Mutating a minibinder against a phage head-tail adapter protein

The surface at issue on this phage head-tail adapter protein was a patch made of a helix, several strands and the loops beside them. It offered a binder a mixture of charged, polar and hydrophobic side chains.

The target sequence: MQTYNDGVLELYEDVSKRNSFGAKENEANLQYICKLNYAEMSQRQKDLEFAEQQGFSLSLKAKTPNCKLIKRRKKFKAFLEDGIYDVSYYDVTAENIFFYLEYIRARE

The starting minibinder, 74 residues long: EYGSVSVRAENPDELFRFLRENGIDTSRVSPLERPGGPVYVYIPERPEETPEEKRELRRRFRRVVFRFRERERQ

This is the structural model for those sequences.
């Protein structure tokens, strides 16, 4: 039996666009998707190697139940109790989603 | 497994000092180095720890590390 007792993440799609100048990122362009309970997974050496090859810094690996609402969406942010994270990569199985999260900043 | 949490460390000595100053028992903290690769800092899991103890350790470690990284990014 799988459990998801380490916290809750709120998943948003990032629909923001950057203009050609260094305009501020507009966090108001996040579209709420769903709320998922998660289990924090131990990070393996292969996870760290993969993150480095892909150019992101793995902060947290989280396992959630599968959620069909993420289909055909591409860019996500995840809001957790301790901060706002980018979803730099995710892997979907029949039962689960494994999120590879990169910390951005604390919540305000 | 390398432990509950790992984080990339551009300046491991500075991170270890910051961890100590913030109450993390650095005797449990290990660097992970590879030739030509990044350095990671992690806390190994211990089999005698309960799930609750592991979760609390992960939360404390992550909180301190994120404060360190925010300070460096300014």
């Amino acid at each position: 039996m799988q459990t998801y007792n380490d916290g809750v993440l709120e998943l948003y799609e990032d629909v923001s666009k950057r203009n050609s100048f260094g305009a501020k990122e507009n966090e108001a362009n996040l579209q709420y998707i769903c709320k998922l309970n998660y289990a924090e997974m131990s990070q393996r050496q292969k996870d760290l190697e993969f993150a480095e090859q892909q150019g992101f810094s793995l902060s947290l690996k989280a396992k959630t139940p599968n959620c069909k609402l993420i289909k055909r969406r591409k860019k996500f942010k995840a809001f957790l109790e301790d901060g706002i994270y980018d979803v730099s990569y995710y892997d979907v199985t029949a039962e689960n989603i494994f999120f590879y999260l990169e910390y951005i900043r604390a919540r305000e | 497994e390398y432990g509950s949490v790992s984080v990339r460390a551009e300046n491991p000595d500075e991170l270890f000092r910051f961890l100590r100053e913030n109450g993390i028992d650095t005797s449990r903290v290990s660097p992970l180095e590879r030739p030509g690769g990044p350095v990671y800092v992690y806390i190994p899991e211990r089999p005698e720890e309960t799930p609750e103890e592991k979760r609390e350790l992960r939360r404390r470690f992550r909180r301190v590390v994120f404060r360190f990284r925010e300070r460096e990014r300014q």

Nothing was measured in a lab: every structure was computed, and every effect was judged from the modelled interface. A script chose the mutations, always in the binder, and each candidate was built on the best design so far, the incumbent. The first incumbent was the starting design, which the model could not place on the target with confidence.

1. With Y2F+R58Q+F66W in place, the target was predicted to be engaged worse than by the incumbent. The mutations removed a hydroxyl from the opening loop, and in the second helix they removed a positive charge and enlarged an aromatic ring. Neither design docked convincingly, so no contact could explain the drop.

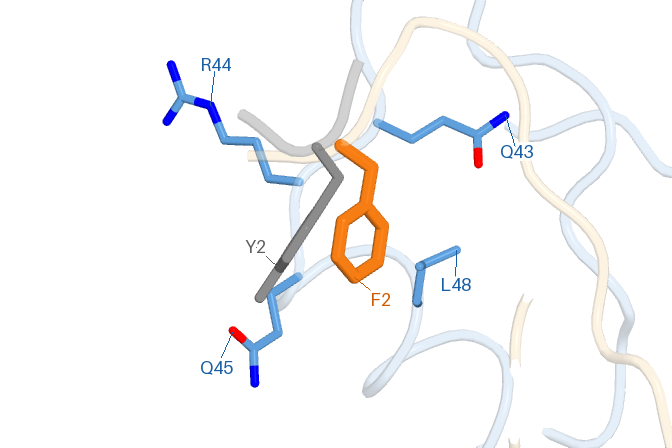
Y2F near target Q43, R44, Q45 and L48, with the old side chain in gray, the new one in orange and target residues in blue. Each close-up shows one of several predicted models, with close polar atoms joined by dashes; only those that persist from model to model count as bonds in the text.

2. Relative to the incumbent, R58K+F66T+E70V made a poorer predicted binder. All three lay in the second helix. Lysine kept the charge at 58, but threonine and valine branch close to the backbone and tend to suit helices poorly. That was a possible cost, though the placement remained too uncertain to say.

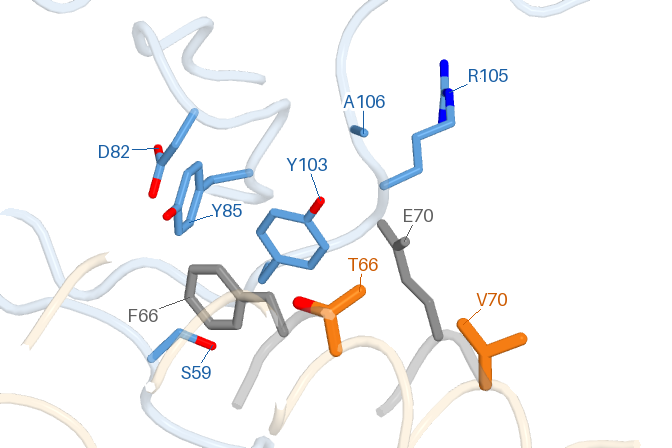
F66T and E70V, with target S59, D82, Y85, Y103, R105 and A106.

3. V5I+E45D+R58F, compared with the incumbent, was predicted to reduce affinity. Two conservative swaps, in the first strand and a loop, accompanied the replacement of a helical arginine by an uncharged ring. Every candidate so far had altered binder R58, but never alone, so it could not be blamed.

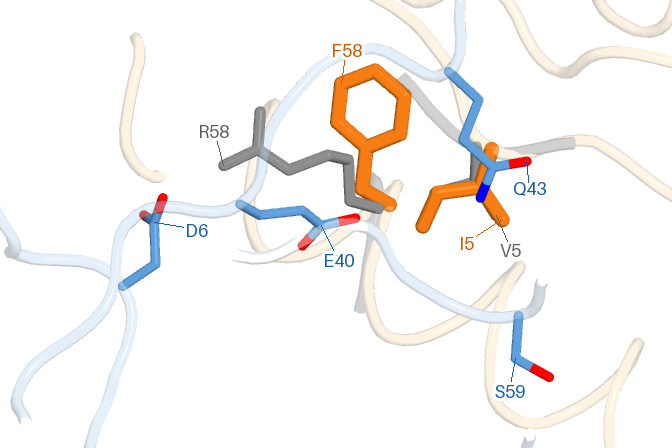
R58F and V5I, with target D6, E40, Q43 and S59.

4. With R8E in place, modelled engagement was worse than the incumbent's. This lone mutation turned a positive charge in the first strand negative. The target patch held many acidic residues, so repulsion was plausible, but there was no dependable pose to confirm it.

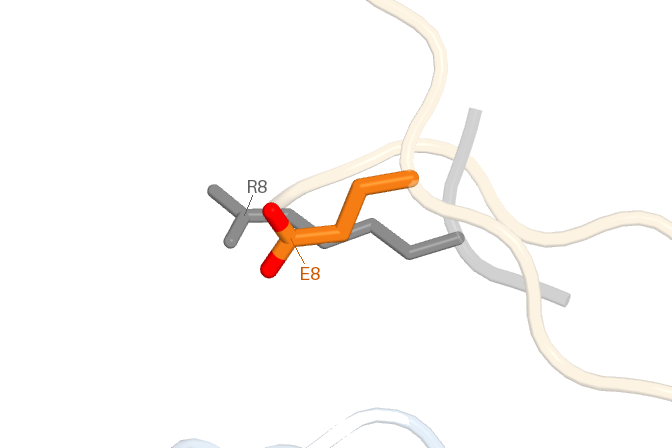
R8E, with the old binder laid onto the new pose and no target residue close enough to draw.

5. Relative to the incumbent, S6L+R8N+R34L made a roughly equivalent predicted binder. It added leucines to the first and second strands and removed two positive charges, still without settling on the target. A neutral residue at 8 seemed easier to tolerate than an acidic one, although the other mutations could have masked a loss.

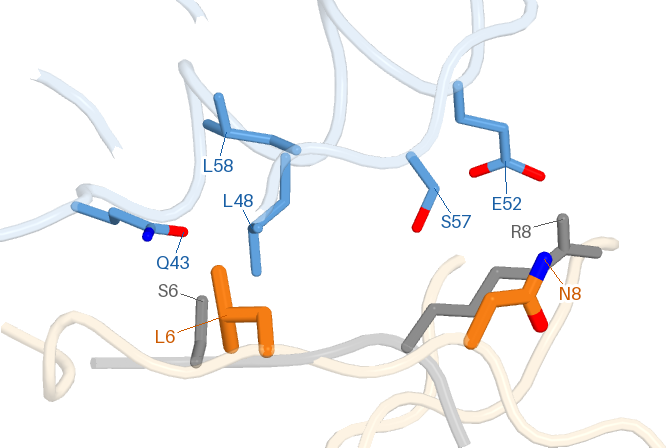
S6L and R8N, with target Q43, L48, E52, S57 and L58.

6. R34K, compared with the incumbent, was predicted to leave affinity about the same. Lysine kept a long, positive side chain in the second strand, and the docking stayed unresolved. Nothing so far suggested that this position needed arginine.

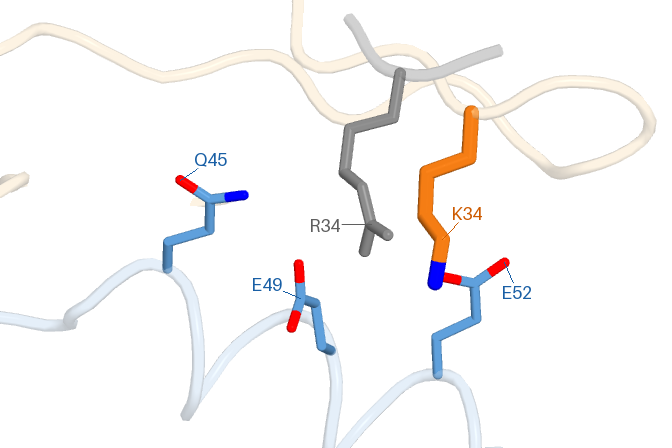
R34K, with target Q45, E49 and E52.

7. With S4I+V7I+P38R in place, the target was predicted to be engaged about as well as by the incumbent. This time contacts could be read. Binder I4, in the opening loop, grazed target Q43, while I7 in the first strand found no lasting partner. In the third strand, R38 lay against target E52 and formed a salt bridge with it. The pairing was chemically sensible but brought no overall gain, and the starting design stayed.

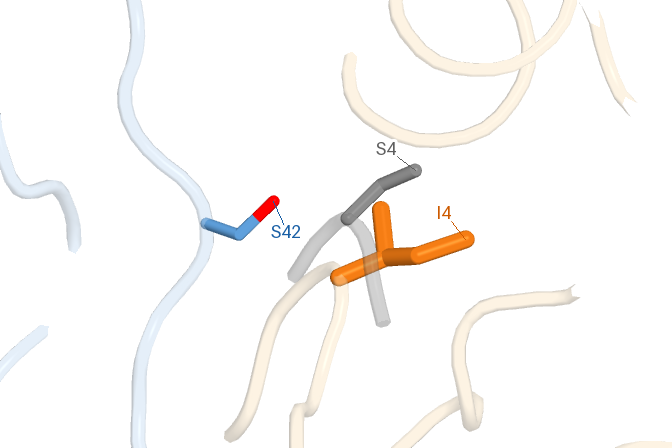
S4I, with target S42.

8. Relative to the incumbent, S4L+Y40F+E70W made a poorer predicted binder. The opening loop and second helix gained hydrophobic bulk, and the third strand lost a tyrosine hydroxyl, along with its ability to hydrogen-bond. With no reliable placement, the cause stayed open.

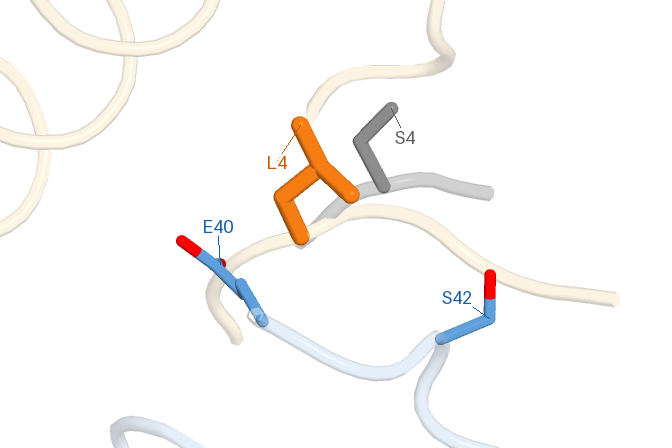
S4L, with target E40 and S42.

9. E1K+G3P+E70D, compared with the incumbent, was predicted to roughly preserve affinity. It reversed a charge and stiffened the opening loop, and shortened an acidic side chain in the second helix. A tie between two poorly placed designs said little about what these positions preferred.

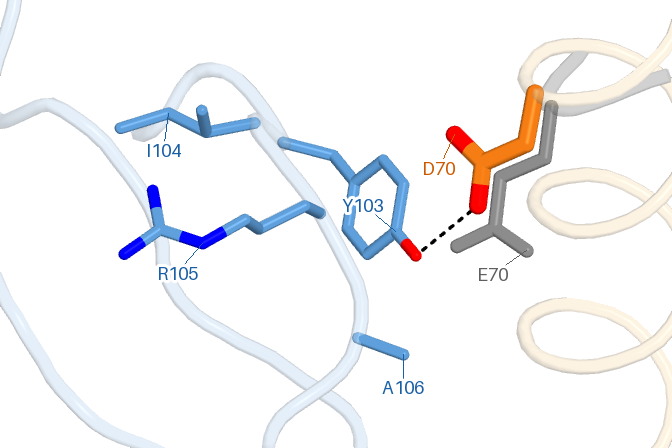
E70D, with target Y103, I104, R105 and A106.

10. With F66E in place, predicted engagement fell below the incumbent's. A hydrophobic ring in the second helix became a carboxylate, which is costly to bury. No trustworthy contacts were available, but this single mutation suggested that the ring was useful.

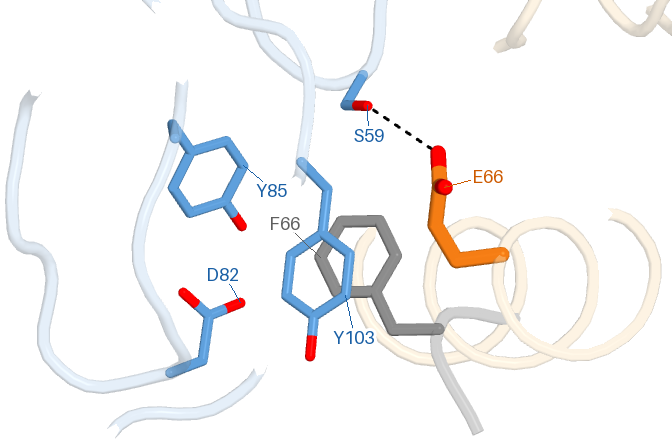
F66E, with target S59, D82, Y85 and Y103.

11. Relative to the incumbent, L32Q+R58D+F66L made a poorer predicted binder. A leucine in the second strand turned polar, while the second helix had a charge reversed and a ring replaced by a smaller hydrophobe. The pose was again uncertain and the effects inseparable, though no candidate altering binder R58 or F66 had yet matched the start.

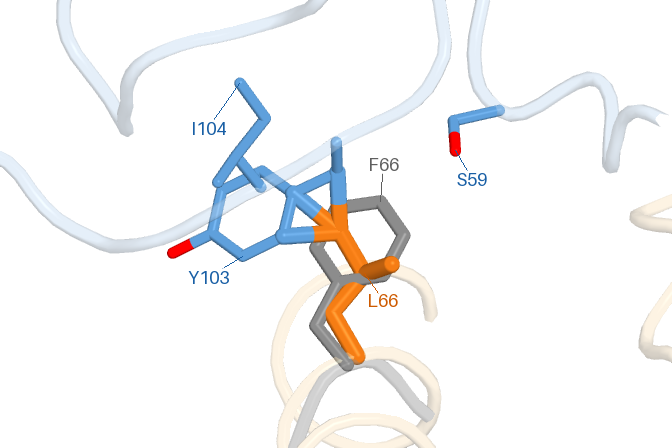
F66L, with the old binder laid onto the new pose and target S59, Y103 and I104 drawn.

12. P51R, compared with the incumbent, was predicted to enhance affinity. Where proline had offered no charge, the new arginine at the start of the second helix formed a salt bridge with target D6, and the binder now had a defined pose. The charge pair was the likely reason, though removing proline could also have changed the local backbone. This candidate became the incumbent.

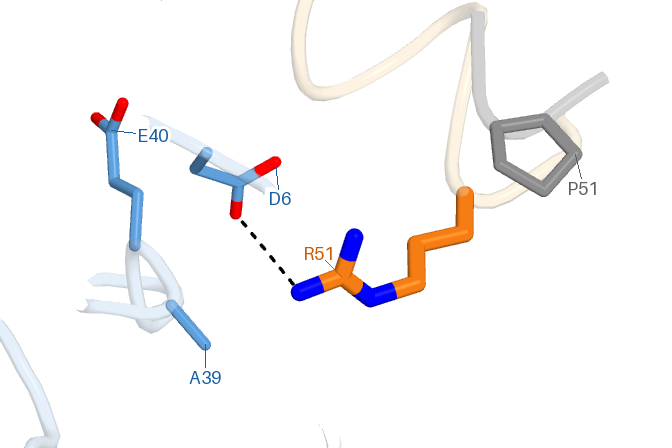
P51R, with target D6, A39 and E40.

13. With R34G+P38R+R62T in place, the target was predicted to be engaged better than by the incumbent. Glycine at 34 gave up salt bridges to target E49 and E52, while R38 kept the proline's packing on target E52 and added a salt bridge there. In the second helix, the shorter T62 traded a salt bridge with target E40 for packing against target Y103.

The pose also shifted. Binder E1 paired with target R44, binder R55 settled against target E40, and binder R58 moved its packing from target E40 to L60. Binder R59 lost a hydrogen bond to the backbone of target D6, and binder F66 left target Y85. The gain may have come from this reseating as a whole, and all three mutations were carried forward.

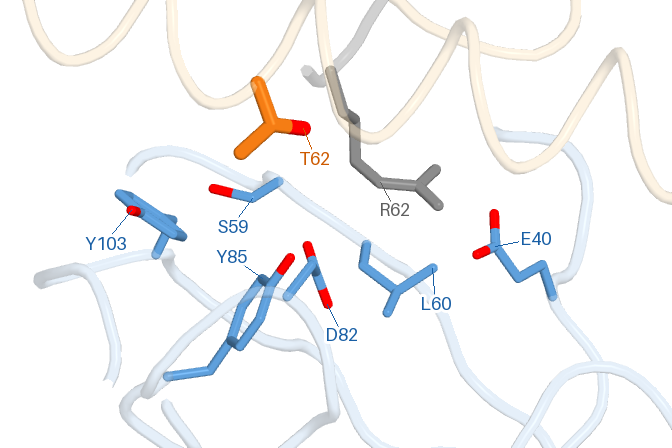
R62T, with target E40, S59, L60, D82, Y85 and Y103.

14. Relative to the incumbent, E1D+R58Q+R69E made a far poorer predicted binder. Binder E1 had paired with target R44, and binder R69 had hydrogen-bonded to target S57. Binder R58 had bridged target E40 and D82, packed on L60 and hydrogen-bonded to Y85. The candidate had no credible pose. Neutral glutamine cannot form salt bridges, making R58Q a likely but unproven cause.

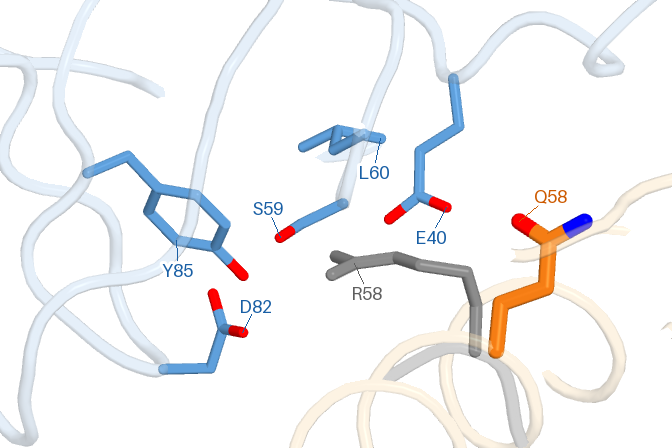
R58Q, with the variant laid onto the earlier design's pose and target E40, S59, L60, D82 and Y85 drawn.

15. Y2E+R38Y+F66R, compared with the incumbent, was predicted to reduce affinity sharply. Binder Y2 had rested on target Q45 and L48, and binder F66 on target Y103 and I104. Both rings became charged side chains, while position 38 lost the charge that had paired with target E52. The docking became unreliable, plausibly because charges suited those largely nonpolar contacts badly.

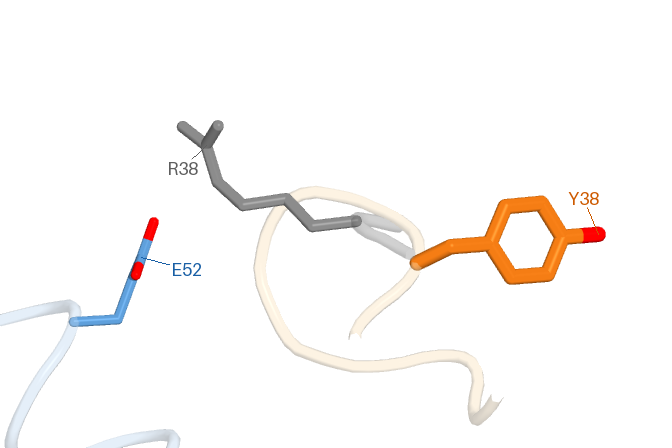
R38Y, with the variant laid onto the earlier design's pose and target E52 drawn.

16. With G3S+S6Y+R55A in place, modelled engagement was far worse than the incumbent's. Binder G3 had made a backbone-to-backbone hydrogen bond with target Q43, and binder S6 had hydrogen-bonded to the same residue while touching target L48. Larger residues may have crowded this close approach. Alanine also removed the side chain at 55 that had bridged to target D6 and packed on target E40. No firm pose remained to separate these explanations.

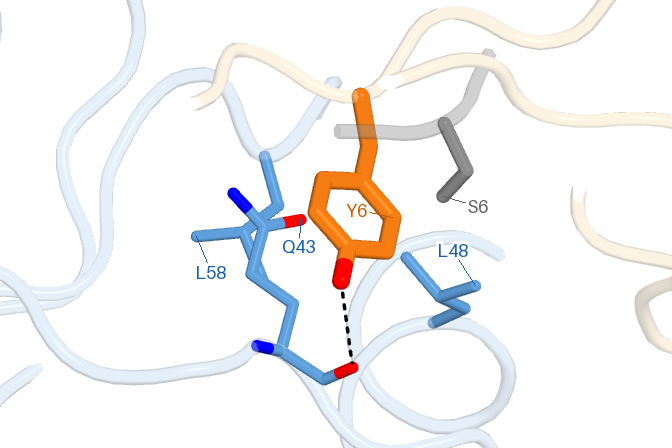
S6Y, with target Q43, L48 and L58.

17. Relative to the incumbent, R38P+R51P+T62R made a far poorer predicted binder. These reversions removed the side chains that had formed salt bridges with target E52 and D6 and packed on target Y103, and the model could no longer place the binder securely. Only R34G remained of the accepted mutations, so it was evidently insufficient alone.

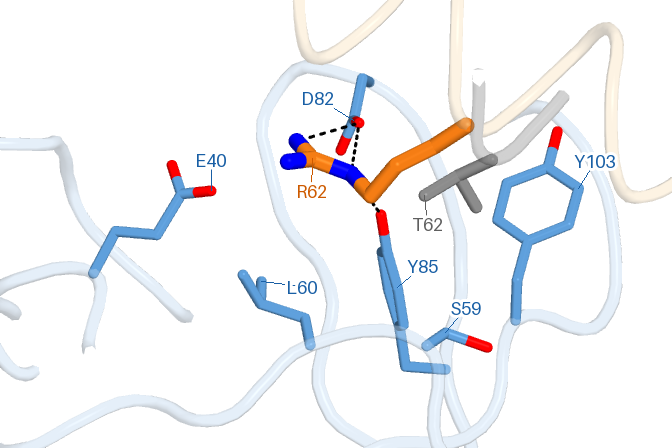
T62R, with target E40, S59, L60, D82, Y85 and Y103.

18. L32F+G36S+V64I, compared with the incumbent, was predicted to enhance affinity greatly. None of the old residues had held a consistent target contact. Now binder F32 reached from the second strand to pack on target L48 and E52, and the backbone of loop residue S36 hydrogen-bonded to target E52. Binder I64, in the second helix, still had no regular partner.

The first strand engaged too: binder V5 packed on target S59, binder V7 on target S57, and binder S6 made a backbone-to-backbone hydrogen bond with target L58. Binder R38 lost its salt bridge to target E52, and binder R55 its packing on target D6. Added packing and backbone bonding apparently outweighed these losses, though no mutation was tested alone. All three were kept.

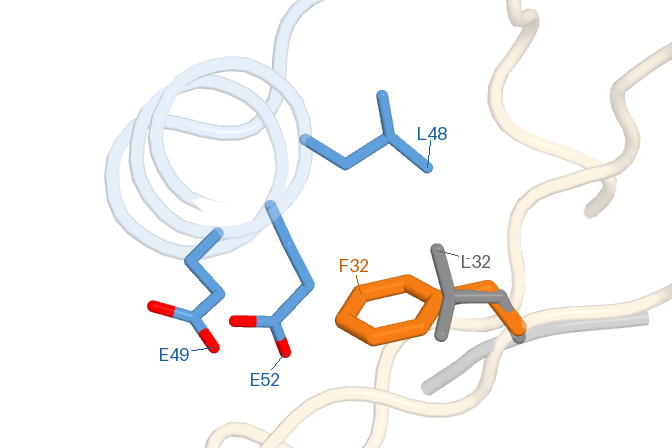
L32F, with the old binder laid onto the new pose and target L48, E49 and E52 drawn.

The best design overall was candidate 18, carrying L32F+R34G+G36S+P38R+P51R+R62T+V64I. It had a confidently modelled interface and was predicted to bind far better than the start.

Its sequence: EYGSVSVRAENPDELFRFLRENGIDTSRVSPFEGPSGRVYVYIPERPEETREEKRELRRRFTRIVFRFRERERQ

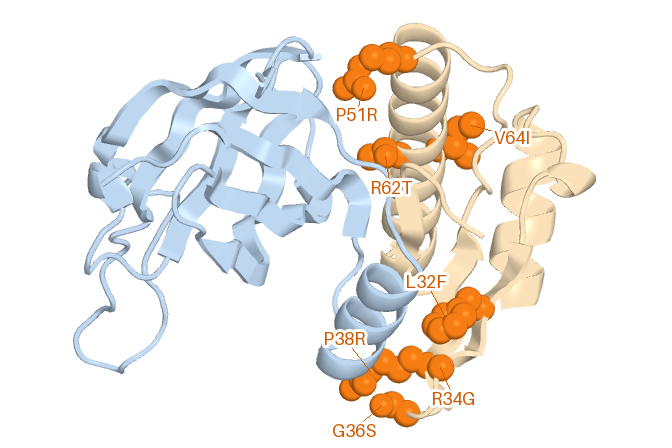
The final complex, with the target in pale blue, the binder in pale orange and side chains that differ from the start as orange spheres.

For this target, the predictions favored arginines along the binder's second helix, facing acidic residues. Binder R51 and R55 paired with target D6, R58 with target E40 and D82, and R59 with target E81 and D82. Only R51 was shown to help on its own. Further along, the helix used uncharged side chains: T62 against target Y103, and F66 against target Y103, I104 and R105. Binder R69 added a hydrogen bond to target S57.

Around the target's helix, the predictions favored aromatic packing and backbone hydrogen bonds. Binder F32 and Y42 covered target L48, and binder Y40 packed on target A51, E52 and F56. Binder residues 36 to 38 hydrogen-bonded through their backbones to target E52, with no salt bridge needed from R38. Nearby, binder Y2 rested on target Q43 and R44, while the small residues from G3 to V7 ran close along target Q43 and S57 to S59.

The predictions argued most directly against acidic residues at binder positions 8 and 66, each tested alone. With less certainty, since those mutations came in groups, they also discouraged replacing R55 or R58, removing the ring at 2, or enlarging 3 and 6 once the binder had found its pose.